# Fitting a nanobody to an MmcQ/YjbR protein

A surface that mixes leucines and alanines with hydroxyl groups and arginines poses a chemical problem: a binder must cover the nonpolar patches while leaving the polar groups either hydrogen-bonded or exposed to water. Our target, an MmcQ/YjbR family DNA-binding protein from Opitutaceae, offers such a surface across its helices and adjoining loops. Every structure and binding outcome discussed here is a computational prediction, not a measurement.

Target sequence: MAATLTLVRRLALALPEVTERLCHGTPTFYVRKKLMLRMWEDGETLVCKLPMELRDTLIDEAPDVFSTTDHYRDYPTVLINLNAVSPSVLATRITAAWREVAPAKLVAQHPTLST

Starting nanobody: QVQLQESGGGLVMTGGSLRLSCAVSGRISSIFLLAWFRQAPGKEREFVSGMLPLFDYAYSADSVKDRFTISRDKTKNTVYLQMNSLKPEDTAVYYCAALGASSLLTPVPTQKDYYWGQGTQVTVSS

Backbone model:
Amino acid sequence: MAATLTLVRRLALALPEVTERLCHGTPTFYVRKKLMLRMWEDGETLVCKLPMELRDTLIDEAPDVFSTTDHYRDYPTVLINLNAVSPSVLATRITAAWREVAPAKLVAQHPTLST
Amino acid sequence: QVQLQESGGGLVMTGGSLRLSCAVSGRISSIFLLAWFRQAPGKEREFVSGMLPLFDYAYSADSVKDRFTISRDKTKNTVYLQMNSLKPEDTAVYYCAALGASSLLTPVPTQKDYYWGQGTQVTVSS
């Protein structure tokens, strides 16, 4: 069961104050002008913000779904394989990215998204 | 803290239809995923259909996606599984399940992280 850009849009744009624009030619998602998600040019890989300390755990637990590269080593992101991720796991990661990037006041206004 | 109660199971002929219901109570606002799973004798419990309430998004496993549809009645806090074109291989105990928003803290949730109903038997006869 594969995820698509259409599903990424459905999930991301449902979150408070998330917008989409192109960044270097690929769909990129922001909450209040801060990047939370970016599509790769291949259309099959999603760059997703997260706490740096969680990245290795995700990769260890689901290496078919989560990865990184040397380029991203020092950035708080994980790569998500859209061909392998389930809709529920993708929604979890996108919601967590929003929570990580959004201002604390905005997150506090939406407690169902933080717990 | 979430309670799930299934109903609507029974005996149905091949090609028939059946609608399962799941009454949801407790801390409903904390639910991130509502799902149906099934378990045939001697087999592991498998995902059937799920929905993400916050995103108004529903999906089904490839094996049933053209025949089974999950839906929700928000006013009654009830989740449904409409099963059409039933086959003998659909015979199983069907479980309603919920995954709480606290799963955002779990890197990859497993079945141990779900709340489960008691199950309802569906038997599809030739």
């Amino acid at each position: 069961m594969a995820a698509t850009l259409t599903l990424v849009r459905r999930l991301a744009l449902a979150l408070p104050e998330v917008t989409e624009r192109l960044c270097h030619g690929t769909p990129t998602f922001y909450v209040r002008k801060k990047l939370m998600l970016r599509m790769w040019e291949d259309g099959e890989t999603l760059v997703c913000k997260l706490p740096m300390e969680l990245r290795d755990t995700l990769i260890d637990e689901a290496p078919d779904v989560f990865s990184t590269t040397d380029h991203y080593r020092d950035y708080p992101t994980v790569l998500i394989n859209l061909n392998a991720v389930s809709p529920s796991v993708l929604a979890t990661r996108i919601t967590a990215a929003w929570r990580e990037v959004a201002p604390a006041k905005l997150v506090a206004q939406h407690p169902t998204l933080s717990t | 803290q979430v309670q799930l109660q299934e109903s609507g199971g029974g005996l149905v002929m091949t090609g028939g239809s059946l609608r399962l219901s799941c009454a949801v109570s407790g801390r409903i606002s904390s639910i991130f995923l509502l799902a149906w799973f099934r378990q045939a004798p001697g087999k592991e419990r498998e995902f059937v259909s799920g929905m993400l309430p916050l995103f108004d998004y529903a999906y089904s496993a490839d094996s049933v996606k053209d025949r089974f549809t999950i839906s929700r009645d928000k006013t009654k806090n009830t989740v449904y599984l409409q099963m059409n074109s039933l086959k003998p291989e659909d015979t199983a105990v069907y479980y309603c399940a919920a995954l709480g928003a606290s799963s955002l803290l779990t890197p990859v949730p497993t079945q141990k992280d779900y709340y489960w109903g008691q199950g309802t038997q569906v038997t599809v006869s030739s």

Numbering is sequential along each chain, without an antibody scheme. Substitutions are always in the binder, and target residues are labelled as such. Each design is built on, and compared with, the baseline, meaning the best design so far.

## CDR2 and the helical face

We begin with L52→N, replacing a CDR2 leucine that rests against target S88 and A91. The design ranks far lower and has no reliable predicted pose. An amide is probably a poor partner for alanine's methyl group, since it gives up water without gaining a hydrogen bond there.

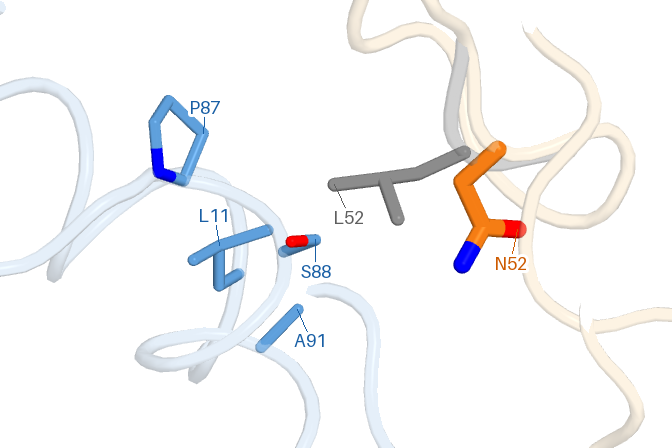
L52→N overlaid on the baseline pose near target S88 and A91, with the old side chain gray, the new one orange and target residues blue. Here and below, any dashes link polar atoms that lie close in one sampled model; only those that persist from model to model count as bonds in the text.

Next come L33→I, D56→E, S102→H and S103→T. L33 contacts target S88, the D56 backbone hydrogen-bonds to target R10, and the serines graze target T115 and T92, respectively. Predicted binding is weaker. Those contacts persist, but L52 leaves target S88 and F55 leaves target A91, changes we cannot trace to any one substitution.

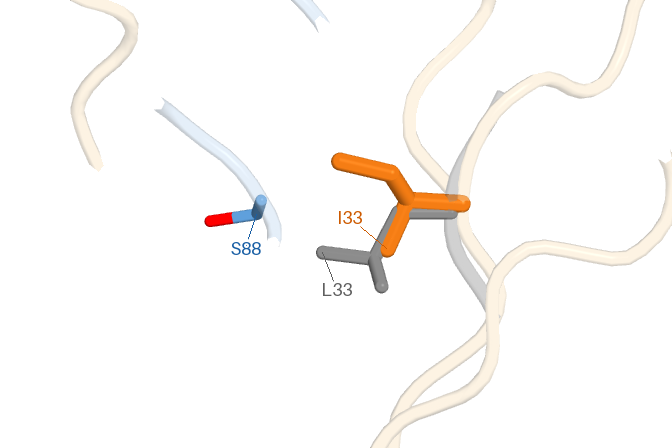
L33→I beside target S88.

F55→L alters a residue that nestles among target L11, A14, L15 and A91 while its backbone bonds to target R10. This design is predicted to bind much more weakly, and no dependable pose emerges. Hydrophobicity alone seems insufficient: the patch may need the breadth of a ring.

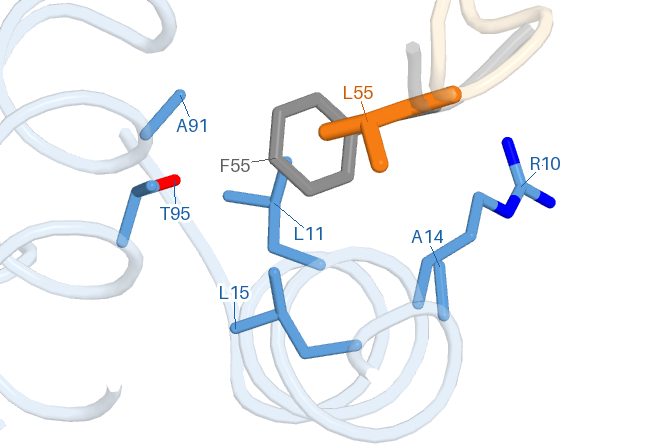
F55→L with target R10, L11, A14, L15 and A91.

Its neighbour L54 leans on target L113. With L54→Y, the design is predicted to bind more tightly and becomes the baseline. Tyrosine keeps that contact, packs against target A14 and hydrogen-bonds to its backbone. The likely advantage is a side chain that combines a packing surface with a far-reaching polar tip.

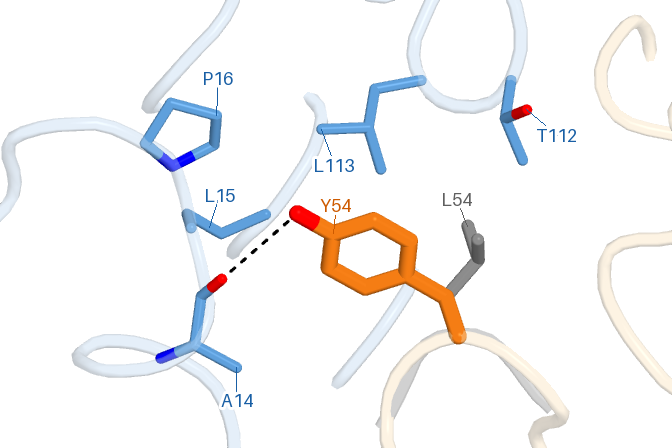
L54→Y with target A14 and L113.

## CDR3 and the target's C-terminal region

Consider Y57→T, S102→V and L104→M together. Y57 covers target L7, R10 and P87, while S102 brushes target T115. L104 lies on target T92 and T95, its backbone bonded to target R99. The combination ranks much lower. T57 and M104 make only glancing contacts, V102 makes no lasting one, and L33 and Y54 lose their hold on target S88 and A14. Removing the ring at 57 may contribute, but its effect is not isolated.

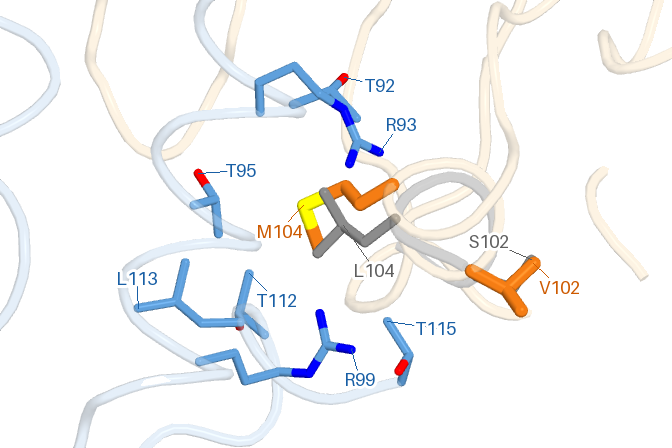
L104→M and S102→V near target T92, T95 and T115.

A101→L, S103→T and K112→R change residues that contribute little contact: A101 skims target T112 and T115, S103 skims target T92, and K112 has no stable partner. The design ranks higher, and all three substitutions carry forward. L101 now packs against target T112, while the other two positions remain peripheral. The longer side chain plausibly fills a gap, although credit belongs to the set.

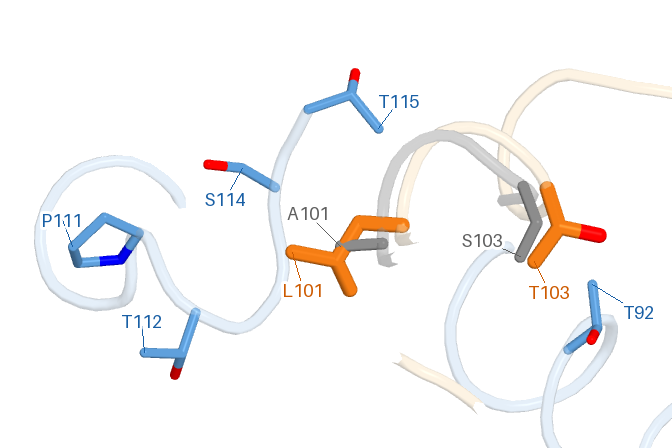
A101→L and S103→T with target T92, T112 and T115.

## Where the binding loops meet the target

F55→R puts a charge in place of the ring on target L11, A14, L15 and A91. The ranking falls sharply, and the binder's placement becomes uncertain. These nonpolar side chains offer nothing to compensate a buried guanidinium, which probably explains the loss.

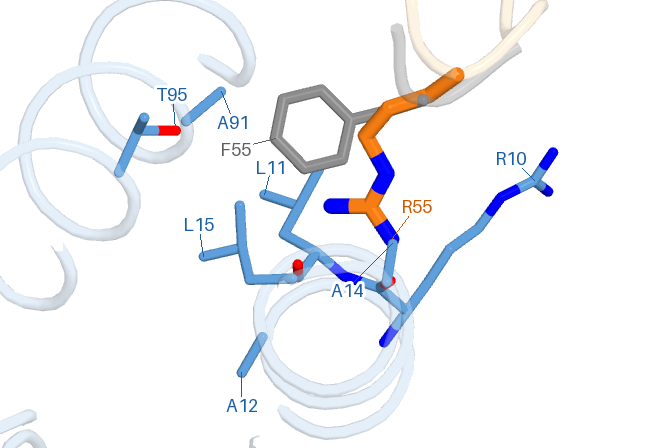
F55→R overlaid on the baseline pose near target L11, A14, L15 and A91.

Now combine Y54→I, F55→Y, L101→F and V108→K. Y54 bridges target A14 and L113, F55 occupies its nonpolar patch, L101 meets target T112, and V108 lightly touches target L58, E61, A62 and F66. Binding is predicted to be far weaker. Y55 keeps the patch and bonds to target T95, and F101 spreads onto target L113 and T115. However, I54 loses target A14, and K108 only grazes target E61. New contacts evidently need not offset lost ones, though no single cause is established.

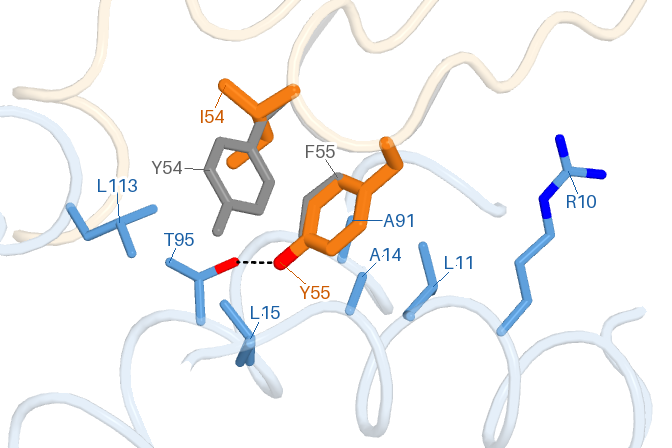
F55→Y and Y54→I with target L11, A14, L15, T95 and L113.

T103→N replaces a threonine at the edge of target T92. The result ranks lower. N103 has no persistent contact, and F55 slips off target A91. So faint an original contact explains little; a shift in loop shape is possible.

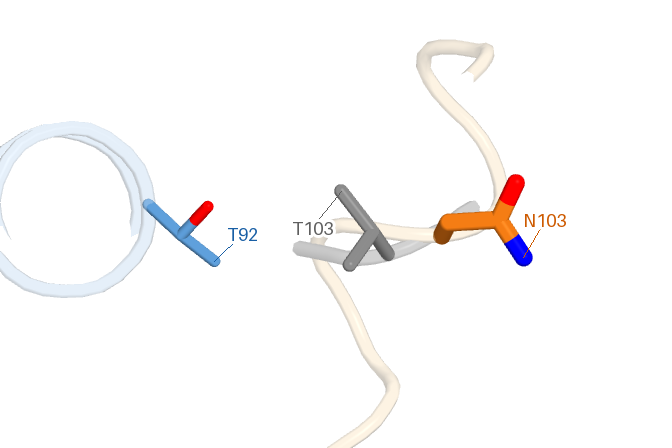
T103→N beside target T92.

The next design carries F32→V, D56→P, L101→R and L105→I. F32 sits on target A91 and T92, the D56 backbone bonds to target R10, and L101 and L105 contact target T112 and T115, respectively. It ranks far below the baseline. P56 keeps the bond and R101 adds one to the target T112 backbone, but V32 scarcely reaches target T92 and I105 disengages. L52, F55 and L104 also lose contacts, so thinner packing overall is a plausible cause.

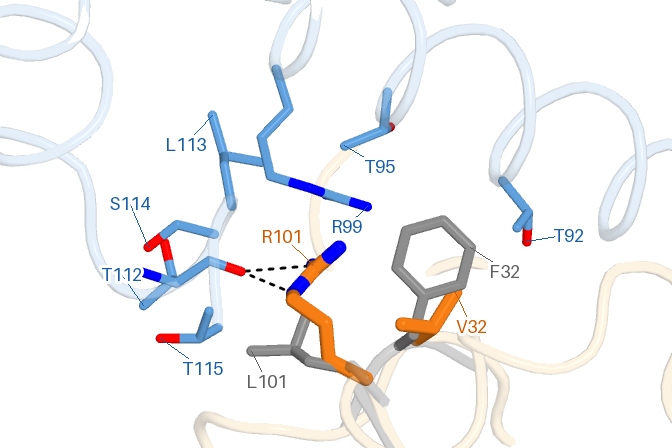
L101→R and F32→V with target T92, T95 and T112.

Y54→N replaces the tyrosine that contacts target L113 and both packs and bonds with target A14. Predicted binding weakens. N54 retains only target L113, and Y59 loses a hydrogen bond to target S88. Leucine, isoleucine and asparagine all miss target A14, suggesting that reach matters as well as polarity.

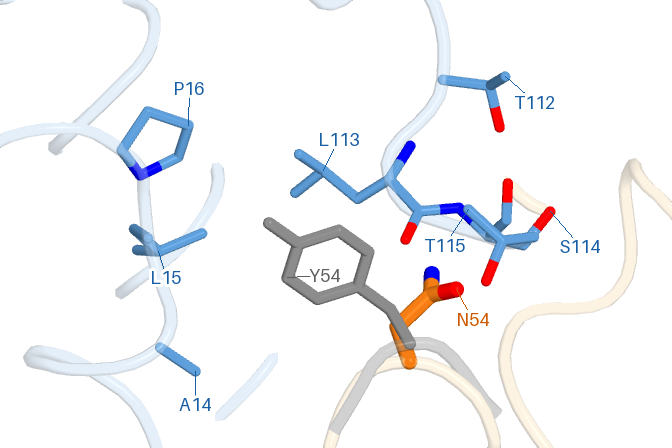
Y54→N with target A14 and L113.

Y57→L, L104→A, P107→I and V108→D arrive together. Y57 spans target L7, R10 and P87, L104 covers target T92 and T95, P107 meets target L54 and L58, and V108 is marginal. The ranking is essentially unchanged, so the baseline stays. L57 keeps target L7 and R10, I107 contacts target L54 and T57, and A104 and D108 offer little. Elsewhere in CDR3, L101, S102 and L105 settle against target T95, T115 and A96, respectively, perhaps compensating.

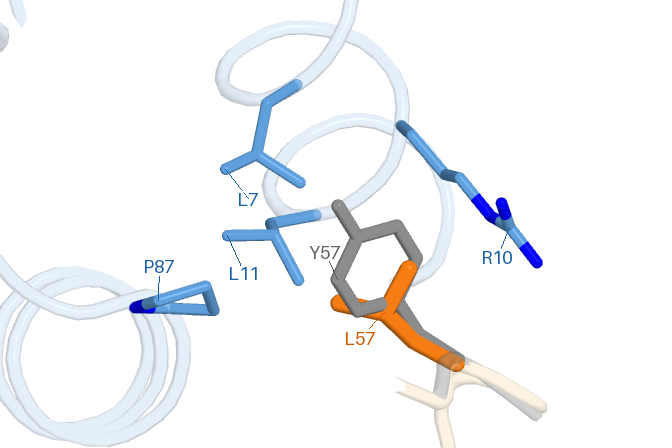
Y57→L with target L7, R10 and P87.

## Around target S88 and T92

Take I28→T, L33→E, L99→R and L105→A. I28 and L99 have no regular partners, while L33 packs against target S88 and L105 against target T115. Tighter binding is predicted, and the whole set enters the baseline. E33 hydrogen-bonds to target S88, and binder R99 bonds to that serine, its backbone and target T92. T28 and A105 make no stable contact. The L104 and V108 backbones bond to target R93 and E61, although L52, F55 and Y59 each give up an interaction. Polar partners for the target's hydroxyls are a likely benefit, but no substitution is tested alone.

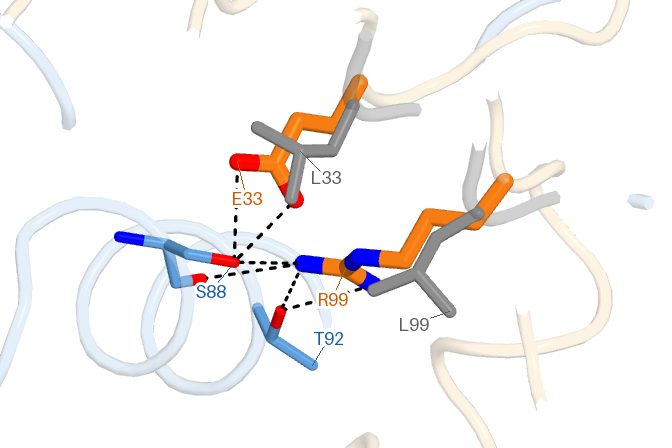
L99→R and L33→E with target S88 and T92.

S29→V, F32→W, E33→D and Y57→F follow. S29 grazes target T112, F32 covers target A91, T92 and T95, E33 bonds to target S88, and Y57 spans target L7, R10 and P87. The design ranks much lower. W32 trades the helix packing for a bond to target T115, V29 loses contact, and F57 shifts to target R10 and L11. D33 keeps its bond, but binder R99 loses the target S88 backbone. The bulkier indole may fit poorly, though the other substitutions could contribute.

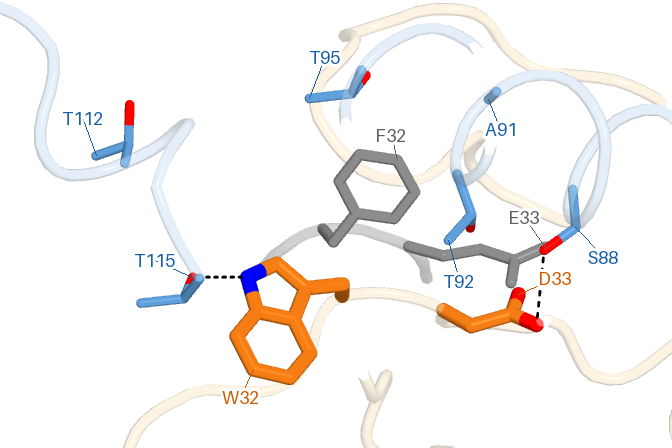
F32→W and E33→D with target S88, A91, T92, T95 and T115.

L104→Q changes a leucine lying on target T92, T95 and R99, with its backbone bonded to target R93. Predicted binding is about the same, and leucine stays. Q104 has no steady contact, while the S29 backbone gains a bond to target T112. As with alanine earlier, the leucine's packing appears dispensable.

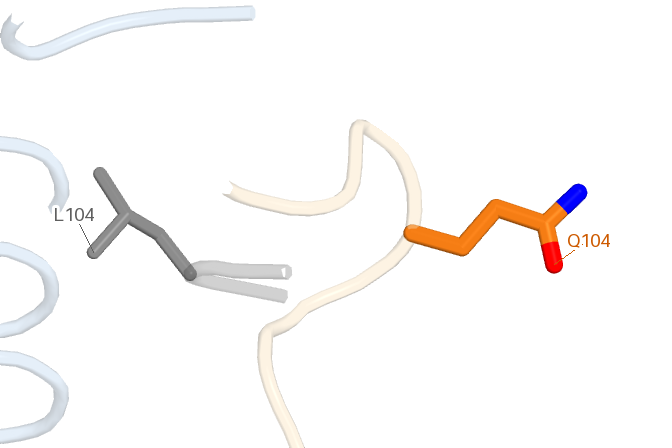
L104→Q with the old binder overlaid on the new pose and no target residue near enough to draw.

## CDR2 beside target R10 and A91

L52→M replaces the leucine against target A91. The design ranks level with the baseline and is not adopted. Methionine keeps the contact, which, set against the asparagine result, suggests that nonpolar character matters more than exact shape.

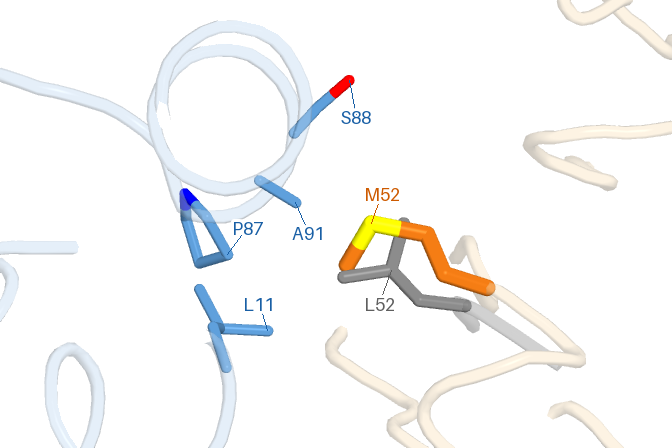
L52→M near target S88 and A91.

D56→S removes a charge from the residue whose backbone bonds to target R10. The ranking hardly moves, and aspartate remains. The bond survives, as it does with glutamate and proline, presumably because it needs no particular side chain.

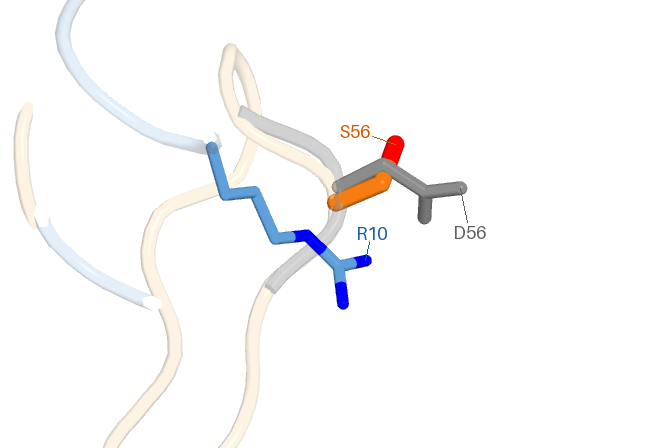
D56→S beside target R10.

Y57→F, now alone, removes the hydroxyl from the ring on target L7, R10 and P87. No appreciable change in binding is predicted, and tyrosine stays. F57 keeps the same partners, so the hydroxyl seems unnecessary. This substitution by itself cannot explain the earlier drop alongside W32.

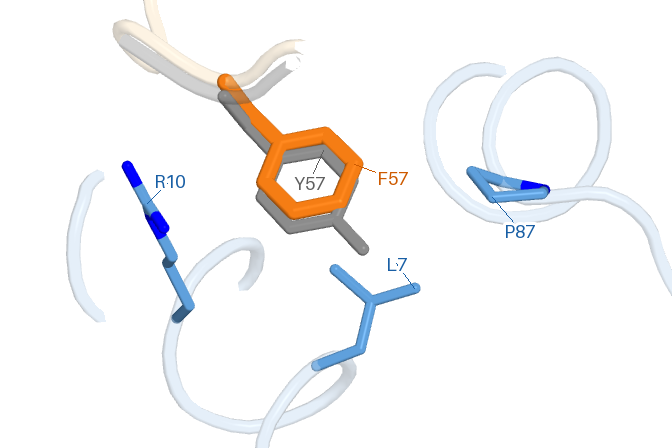
Y57→F with target L7, R10 and P87.

## What this target asks of a binder

The best design carries I28→T, L33→E, L54→Y, L99→R, A101→L, S103→T, L105→A and K112→R. It ranks far above the start, with a confidently predicted interface.

Final nanobody: QVQLQESGGGLVMTGGSLRLSCAVSGRTSSIFELAWFRQAPGKEREFVSGMLPYFDYAYSADSVKDRFTISRDKTKNTVYLQMNSLKPEDTAVYYCAARGLSTLATPVPTQRDYYWGQGTQVTVSS

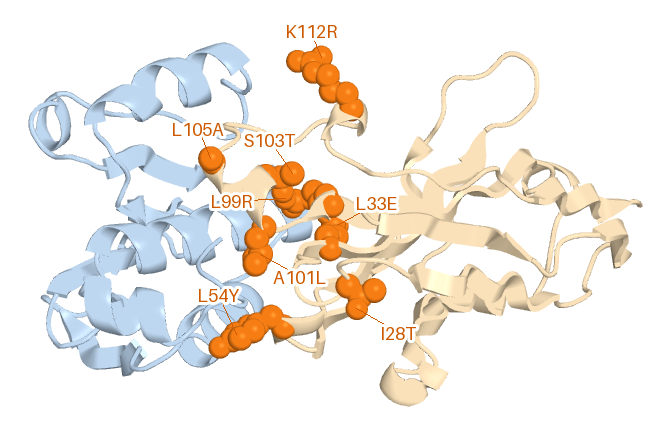
The final complex, with the target pale blue, the binder pale orange and side chains that differ from the start as orange spheres.

The predictions favor a nonpolar CDR2 core: phenylalanine at 55 against target L11, A14 and L15, leucine or methionine at 52 against target A91, and tyrosine at 54 reaching the target A14 backbone. Either tyrosine or phenylalanine serves at 57. On evidence from combined substitutions, they also favor keeping F32 on the helix, placing L101 against the target's tail, and pairing binder E33 and R99 with the hydroxyl-rich patch at target S88 and T92.

Positions 56 and 104 tolerate some variation. The predictions argue against asparagine at 52, 54 or 103, leucine or arginine at 55, and giving up established packing for a new hydrogen bond.